# Designing a minibinder for a PepSY-like protein

The target is a PepSY-like domain-containing protein from Rikenellaceae.

Target sequence: MKKLFLFLAGTAMVAAVNAAPQKVDFDKLPKNSQEFIQKNFPKEKVKTVEMDREASWDKYTVFFNSGSQVSFEGGSGDCSQIIMENGSVPMTAIPAKIKAYVAGNYANQKIVMIQTTADGFKVGLSDKTTLEFDKEGDFTQATK

Starting binder sequence: STIKDFIRLILESEDWDEMIDAAQEFKDYGKENGIDLKDALARMVADDDDDDDDDDGELTVANIKRFIKRNYPDVDEENLEAYALFLIKAVQ

The two are predicted to dock like this:
């Protein structure tokens, strides 16, 4: 959506609304977003931070040198998504009920993605299974 | 004990990868040495023999969580249930 404006030749009347996401300094993140990175990713090195204004609210994405990334809602500063390139989502970044469910039902799988949704959480496993949980952290369904 | 050390490795894991790898090392150790890990863990859980009403050697989530709290008091409470479930799976 964001940077795609420059590449949507078929809708010429929508000209020049948005460019690619902008690089910003880490200190431009909401304070709680900065604290989330420091708490949960203390060994990661920030490569770039991008801000995207195409959504209803500003969205920030922190890219690490490892290739992993973390996204935040600009308004609240709350983490909306973690995607791991190598390895798994840190234990401290995963709600307790979700950790327990995965340990009990998918013990040989790694959690490689977690996303906050309108209805709760989506969790991506290393075998590409997606688990869904409600806002209370209770399991709702598994999909491929 | 060596079994206590494997359990510590699982409980000191910082991410899911480390926890899975530590649990696999525990399983491999048991297989390579002919040790029944379930029985060994059950004995460690039941080292308090004052309570005859408790089923010695029963590996439940509740019993494992109590064992972890007693023997590894620095473990983060938020991870306790996940760790207990991993241990139960690791010994089977």
């Amino acid at each position: 959506m964001k940077k795609l404006f420059l590449f949507l030749a078929g809708t010429a009347m929508v000209a020049a609304v948005n460019a690619a996401p902008q690089k910003v300094d880490f200190d431009k993140l909401p304070k709680n977003s900065q604290e989330f990175i420091q708490k949960n990713f203390p060994k990661e090195k920030v490569k770039t931070v991008e801000m995207d204004r195409e959504a209803s609210w500003d969205k920030y994405t922190v890219f690490f040198n490892s290739g992993s990334q973390v996204s935040f809602e600009g308004g609240s500063g709350d983490c909306s998504q973690i995607i791991m390139e190598n390895g798994s989502v840190p234990m401290t970044a995963i709600p307790a009920k979700i950790k327990a469910y995965v340990a009990g039902n998918y013990a040989n799988q790694k959690i490689v993605m977690i996303q906050t949704t309108a209805d709760g959480f989506k969790v991506g496993l290393s075998d590409k299974t997606t688990l869904e949980f409600d806002k209370e952290g209770d399991f709702t369904q598994a999909t491929k | 004990s060596t079994i206590k050390d494997f359990i510590r490795l699982i409980l000191e894991s910082e991410d899911w990868d480390e926890m899975i790898d530590a649990a696999q090392e525990f399983k491999d150790y048991g297989k390579e040495n002919g040790i029944d890990l379930k029985d060994a863990l059950a004995r460690m859980v039941a080292d308090d023999d004052d309570d005859d009403d408790d089923d010695d050697g029963e590996l439940t989530v509740a019993n494992i969580k109590r064992f972890i709290k007693r023997n590894y008091p620095d473990v983060d409470e938020e991870n306790l249930e996940a760790y207990a479930l991993f241990l139960i799976k690791a010994v089977q």

Nothing here is measured: every structure and every effect on binding is a computed prediction.

## Round 1: A82V

Let's talk about A82V, which enlarges an alanine in the binder's helix 5 that rests against target K99. It is not predicted to change binding appreciably, so the starting design remains the parent sequence, the one that new substitutions build on.

Valine still meets K99, while binder contacts with target M91, A96 and A107 drop away. A small branched side chain seems to fit without adding anything.

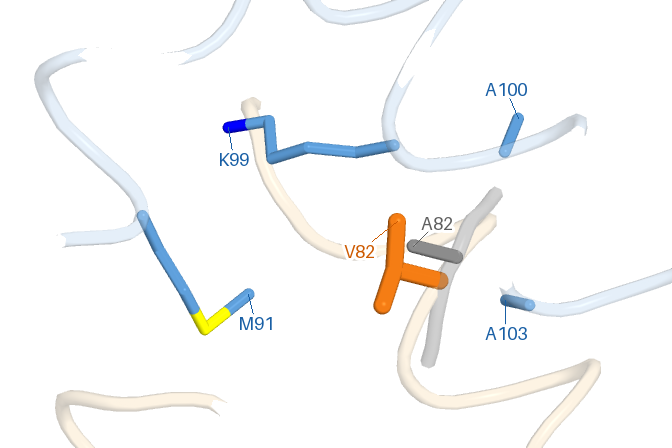
A82V beside target M91, K99, A100 and A103, with the old side chain in gray, the new one in orange and target residues in blue. Throughout, dashed lines are the polar contacts of just the one model drawn; the text counts only contacts that most of the models share.

## Round 2: E81K and F86V

In helix 5, binder E81 touches target A100, and binder F86 touches target A107. With E81K and F86V applied, predicted binding is reduced, and both are dropped.

The variant has no reliable modelled pose. The charge reversal may be unwelcome near target K99, or valine may be too short to reach A107, but the two effects cannot be separated.

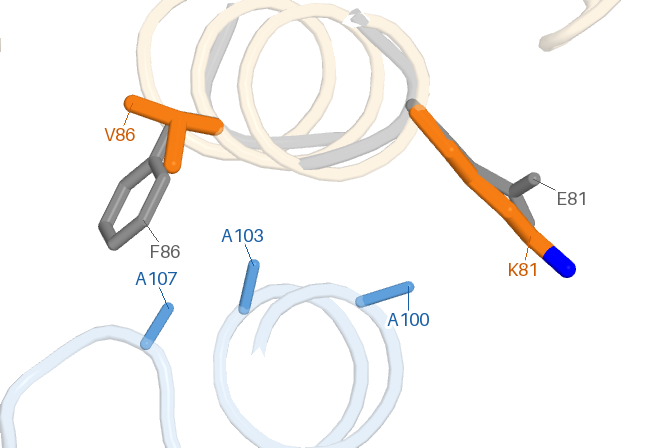
E81K and F86V with target A100, A103 and A107.

## Round 3: W16Y

Binder W16, in helix 2, nestles among target S88, M91, K99, V102, A103, K110 and I111, and its backbone hydrogen-bonds to S88. With W16Y in place, the binder is predicted to underperform the parent sequence, so tryptophan stays.

Where this variant sits is uncertain. Tyrosine is still aromatic, but its hydroxyl may be costly to bury in a largely nonpolar pocket.

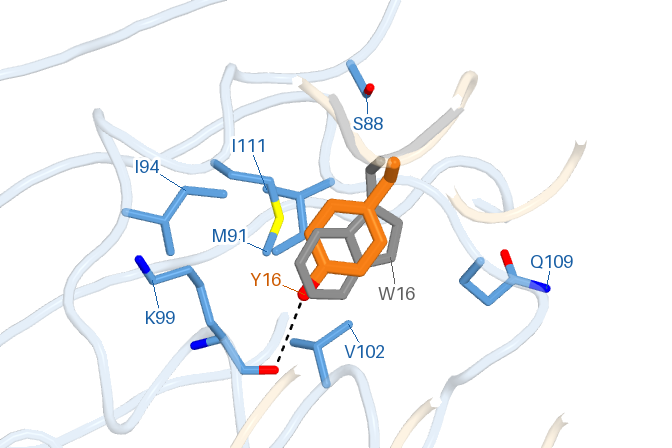
W16Y among target S88, M91, K99, V102 and I111.

## Round 4: N79F

Binder N79, in helix 5, leans on target M91 and hydrogen-bonds to target K99. Now, when it comes to N79F, predicted binding gets much worse, and the substitution is discarded.

No dependable complex emerges. Phenylalanine cannot make the amide's hydrogen bond, and its ring may also be too large for the space.

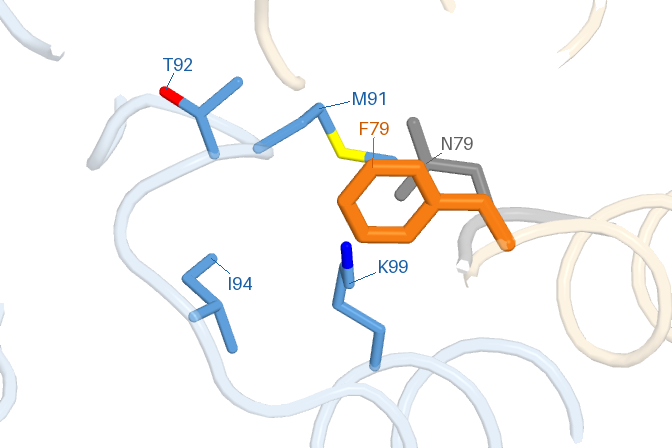
N79F, overlaid on the parent's pose, near target M91, T92, I94 and K99.

## Round 5: K89V

Let's talk about K89V, which replaces a helix 5 lysine lying against target A107. It is predicted to hurt binding, so the parent sequence keeps its lysine.

The variant cannot be placed with confidence. Valine is short, uncharged and less comfortable in a helix, so lost reach is one plausible explanation among several.

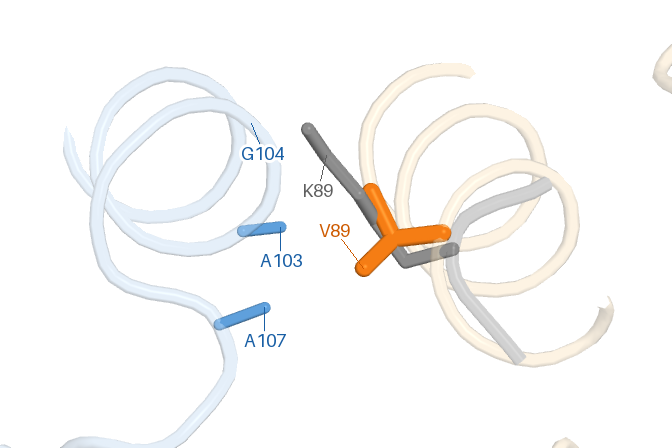
K89V, overlaid on the parent's pose, near target A103, G104 and A107.

## Round 6: W16E

This substitution puts an acid in place of the binder tryptophan that fills the pocket around target M91, V102 and I111. With W16E applied, predicted binding is sharply reduced, and the parent sequence stands.

There is no trustworthy pose to inspect. Glutamate presumably gives up most of the nonpolar contact, and its charge would be expensive to strip of water.

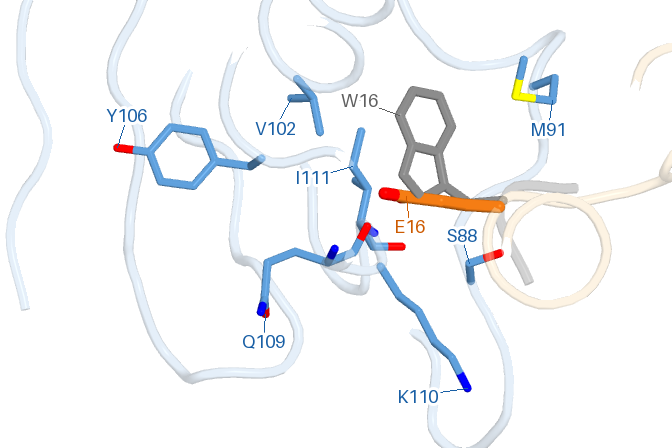
W16E, overlaid on the parent's pose, among target M91, V102, Y106, K110 and I111.

## Round 7: E78D and L85A

Both substitutions shorten helix 5 side chains. Binder E78 touches target A96, while binder L85 spans target A100, A103 and G104. With E78D and L85A in place, the binder is predicted to outperform the parent sequence, and both are carried forward.

D78 forms a salt bridge with target K99, and A85 touches only A103. Binder D17 loses its contact with target G87 and a backbone hydrogen bond to target S88. The shorter acid may be better placed to meet the lysine, and alanine may sit more easily against a flat stretch of target helix. Neither is tried alone, so the credit belongs to the pair.

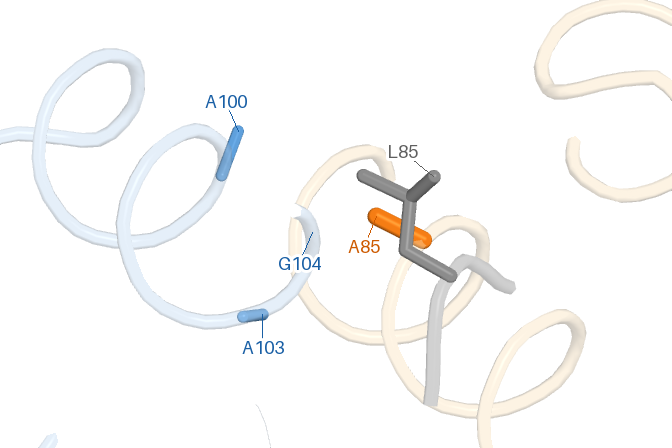
L85A facing target A100, A103 and G104.

## Round 8: W16A and A85I

Binder W16 still occupies its pocket by target M91, V102 and I111, and binder A85 meets target A103. When it comes to W16A with A85I, predicted binding gets far worse, and neither is kept.

The binding geometry is unresolved. Alanine would leave the pocket mostly empty, while isoleucine could crowd the target helix. Either or both may be responsible.

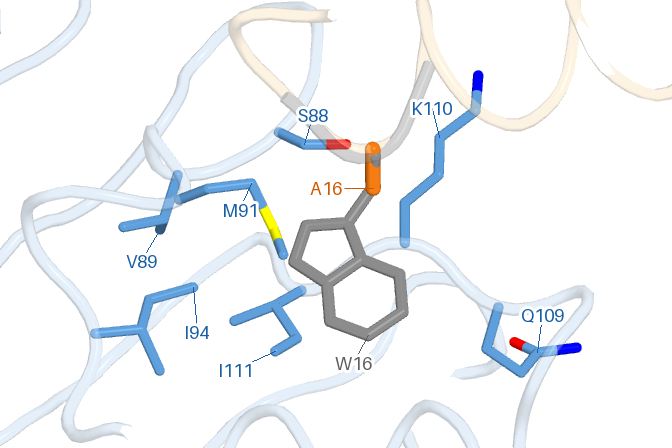
W16A amid target S88, M91, I94, K110 and I111.

## Round 9: N79Y

Let's talk about N79Y, which puts a ring with a hydroxyl where the binder's asparagine touches target M91 and hydrogen-bonds to target K99. It is predicted to hurt binding badly, so N79 remains.

No convincing pose results. Tyrosine can form hydrogen bonds yet fares as poorly as phenylalanine, which suggests that this position needs its polar group on a compact side chain.

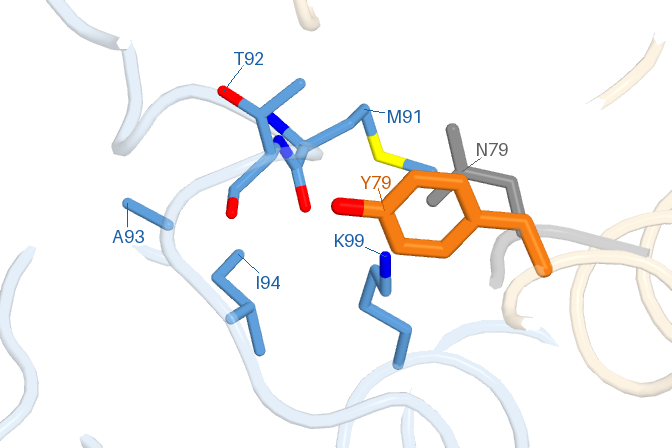
N79Y, overlaid on the parent's pose, near target M91, T92, I94 and K99.

## Round 10: E81Y

Binder E81 lies against target A100, and this time it changes alone. With E81Y applied, expected binding is greatly reduced, and glutamate is retained.

The variant's placement is unreliable, and one lost alanine contact would hardly explain such a drop. Both variants tried here remove a negative charge near target K99, so electrostatics may contribute.

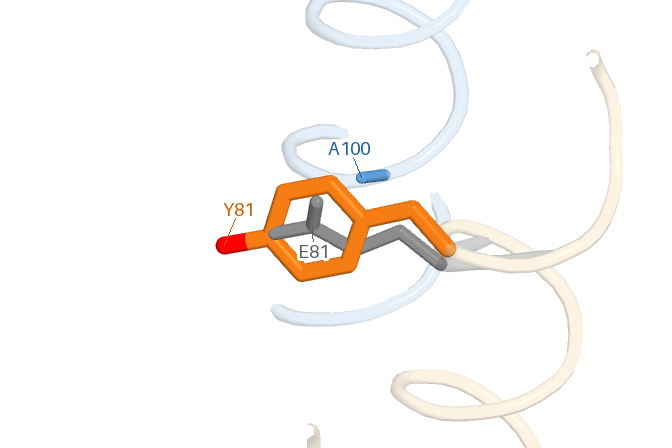
E81Y next to target A100.

## Round 11: A82Q

Binder A82 sits against target K99, the lysine that binder D78 and N79 also engage. With A82Q in place, the binder is predicted to fall short of the parent sequence, which is kept.

Q82 still touches K99, and binder W16 now does too. However, the D78 salt bridge disappears, and target M91 loses both its contact with binder N79 and a backbone hydrogen bond with binder E14. The longer side chain probably disturbs the arrangement around the lysine.

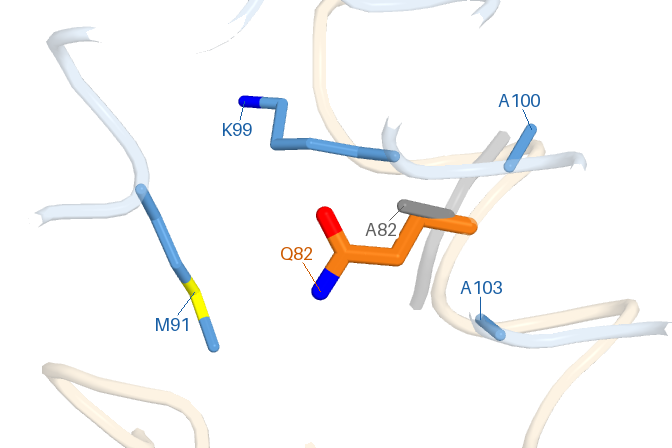
A82Q with target M91, K99, A100 and A103.

## Round 12: D17S and M19V

In helix 2, binder D17 makes a salt bridge with target K110 and a hydrogen bond to the backbone of target S88. Binder M19 touches target M91. As for D17S with M19V, predicted binding stays about where it was, and the pair is not adopted.

S17 only grazes S88 and K110, and V19 has no lasting target contact. Meanwhile, binder W16 picks up target I94 and K99, and binder I20 reaches target N108. These gains may offset the losses, or the original contacts may be worth little.

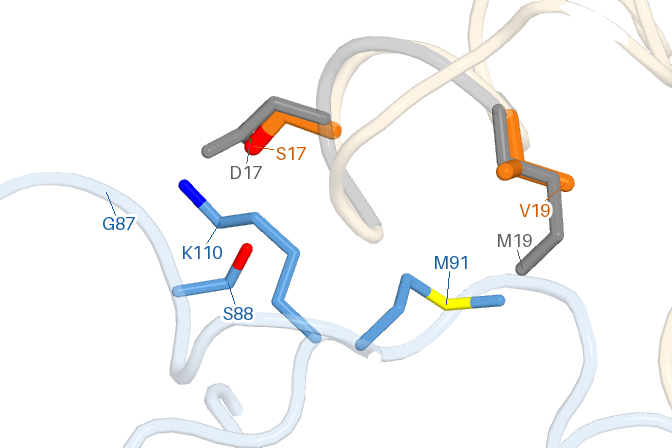
D17S and M19V with target G87, S88, M91 and K110.

## Round 13: E14R and D78F

Let's talk about E14R and D78F. Binder E14, in a loop, forms a salt bridge with target K43 and a backbone hydrogen bond with target M91, while binder D78 pairs with target K99. Together the substitutions are predicted to hurt binding, and both are set aside.

R14 keeps the backbone bond, and F78 spreads across target T92, I94, P95, A96 and K99, but both salt bridges are gone. The added packing apparently fails to repay the lost charge pairing, though the blame cannot be assigned to either substitution alone.

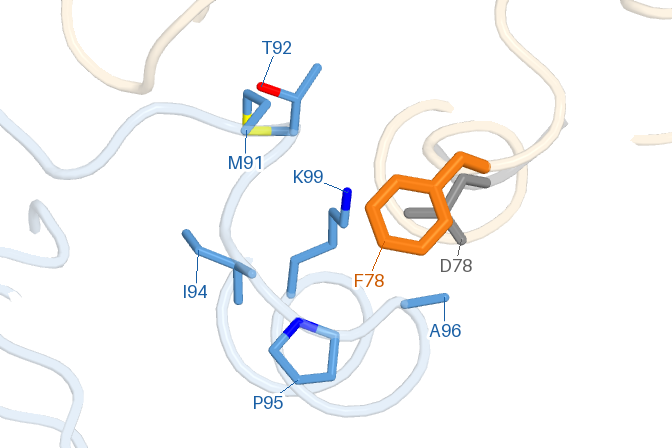
D78F against target T92, I94, P95, A96 and K99.

## Round 14: A82R

Here a long, positive side chain replaces the binder alanine next to target K99. With A82R applied, predicted binding is severely reduced, so alanine stays.

The model finds no secure pose. Arginine probably both crowds and repels K99, which fits the trend at this position: valine is tolerated, glutamine costs something, and arginine costs much more.

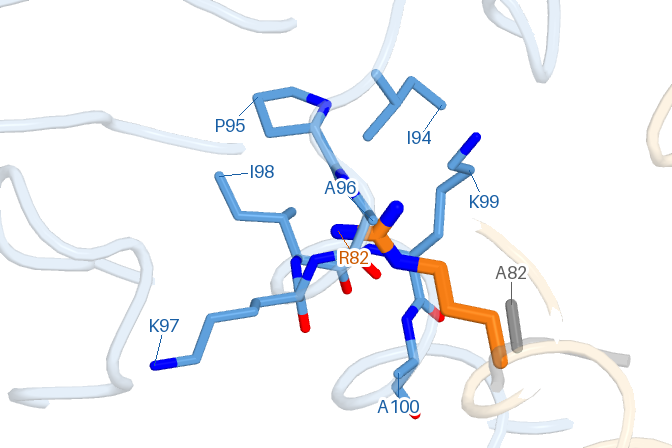
A82R, overlaid on the parent's pose, near target A96, K97, K99 and A100.

## Round 15: A90Q

Binder A90, late in helix 5, makes no consistent contact with the target. With A90Q in place, the binder is predicted to outperform the parent sequence, and it becomes the new parent.

Q90 just brushes target A107 and N108. Elsewhere, binder W16 gains target I94 and K99, and binder A82 gains target A100, while binder N79 and A85 lose target M91 and A103, respectively. Glutamine may suit the polar edge of this target loop or shift the binder a little, but such light contacts do not fully explain the gain.

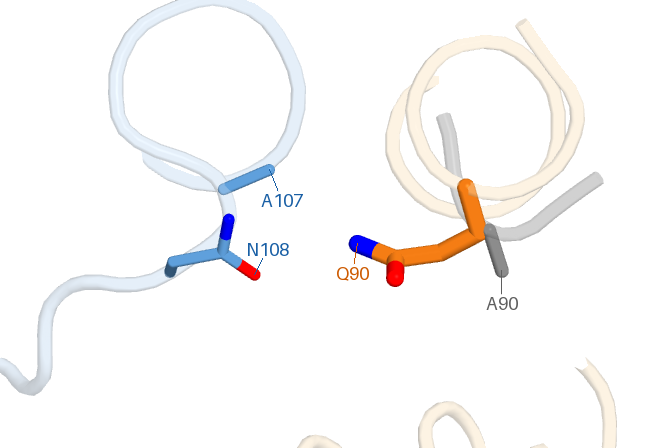
A90Q beside target A107 and N108.

## Round 16: W16F

Binder W16 now contacts target S88, M91, I94, K99, V102, A103, K110 and I111. When it comes to W16F, predicted binding gets much better, and the substitution joins the parent sequence.

F16 keeps the backbone hydrogen bond to S88 and packs against the same residues except S88 and I94. Binder N79 regains target M91. The pocket seems to prefer a compact, entirely nonpolar ring: tryptophan is bulkier, and tyrosine, which lowers predicted binding in round 3, differs from phenylalanine only by a hydroxyl.

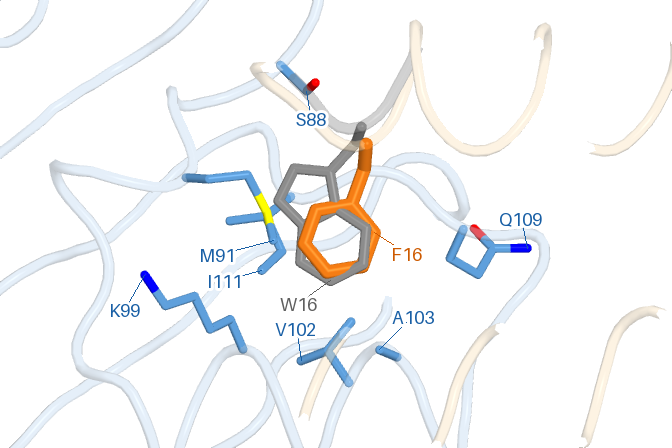
W16F among target M91, K99, V102, A103 and I111.

## Round 17: I64M

Let's talk about I64M, at a position in the binder's helix 4 with no persistent target contact. It is not expected to change binding noticeably, and isoleucine is kept.

Methionine does not engage the target either, so this swap of one hydrophobic residue for another probably leaves the interface undisturbed.

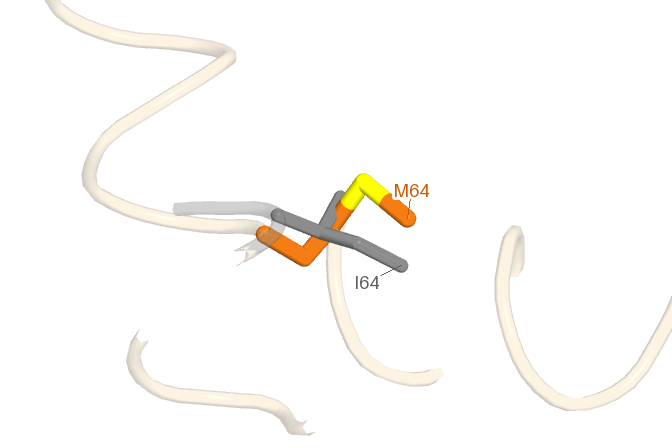
I64M, with no target residue close enough to draw.

## Round 18: K89R

Binder K89 now lies along target G104 and A107. With K89R applied, predicted binding is roughly maintained, and the parent sequence is unchanged.

R89 touches the same residues. Given the setback with valine, a long, positively charged side chain seems to suit this position, and either lysine or arginine will serve.

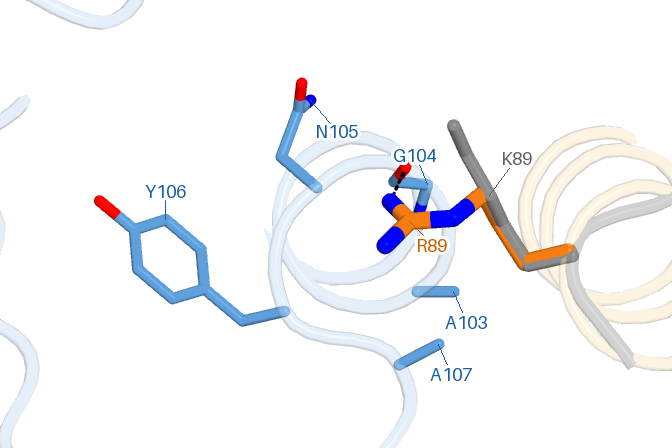
K89R alongside target A103, G104 and A107.

## The final design

The best design is the one from round 16. It carries W16F, E78D, L85A and A90Q, has a confidently modelled interface, and is predicted to bind far better than the starting binder.

Final binder sequence: STIKDFIRLILESEDFDEMIDAAQEFKDYGKENGIDLKDALARMVADDDDDDDDDDGELTVANIKRFIKRNYPDVDEDNLEAYAAFLIKQVQ

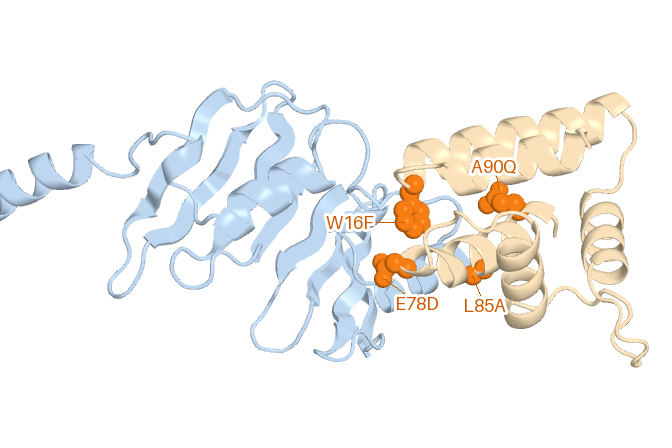
The final complex, with the target in pale blue, the binder in pale orange and the side chains that differ from the start as orange spheres.

## What this target wants from a binder

The predictions favor a nonpolar aromatic anchor at binder position 16, seated among target M91, V102, A103 and I111. Phenylalanine does best of the residues tried, while a hydroxyl or, especially, a negative charge is best avoided. Backbone hydrogen bonds from binder E14, F16 and D17 to target M91 and S88 surround this anchor, and the side chains at binder positions 17 and 19 appear more negotiable.

The other focus is target K99. Here the predictions favor small, well-matched binder residues: aspartate at 78 for a salt bridge, asparagine at 79 for a hydrogen bond, and alanine or valine at 82. They also favor keeping the acids at 14 and 81, although the evidence for 14, as for 78, comes only from paired substitutions. Aromatic rings at 79 or 81 and long side chains at 82, particularly arginine, are disfavored.

Farther along the binder's helix 5, the favored design has alanine at 85 and phenylalanine at 86, neither tested in isolation. Near target A107, the predictions prefer a long basic side chain over valine at binder position 89, and glutamine over alanine at 90.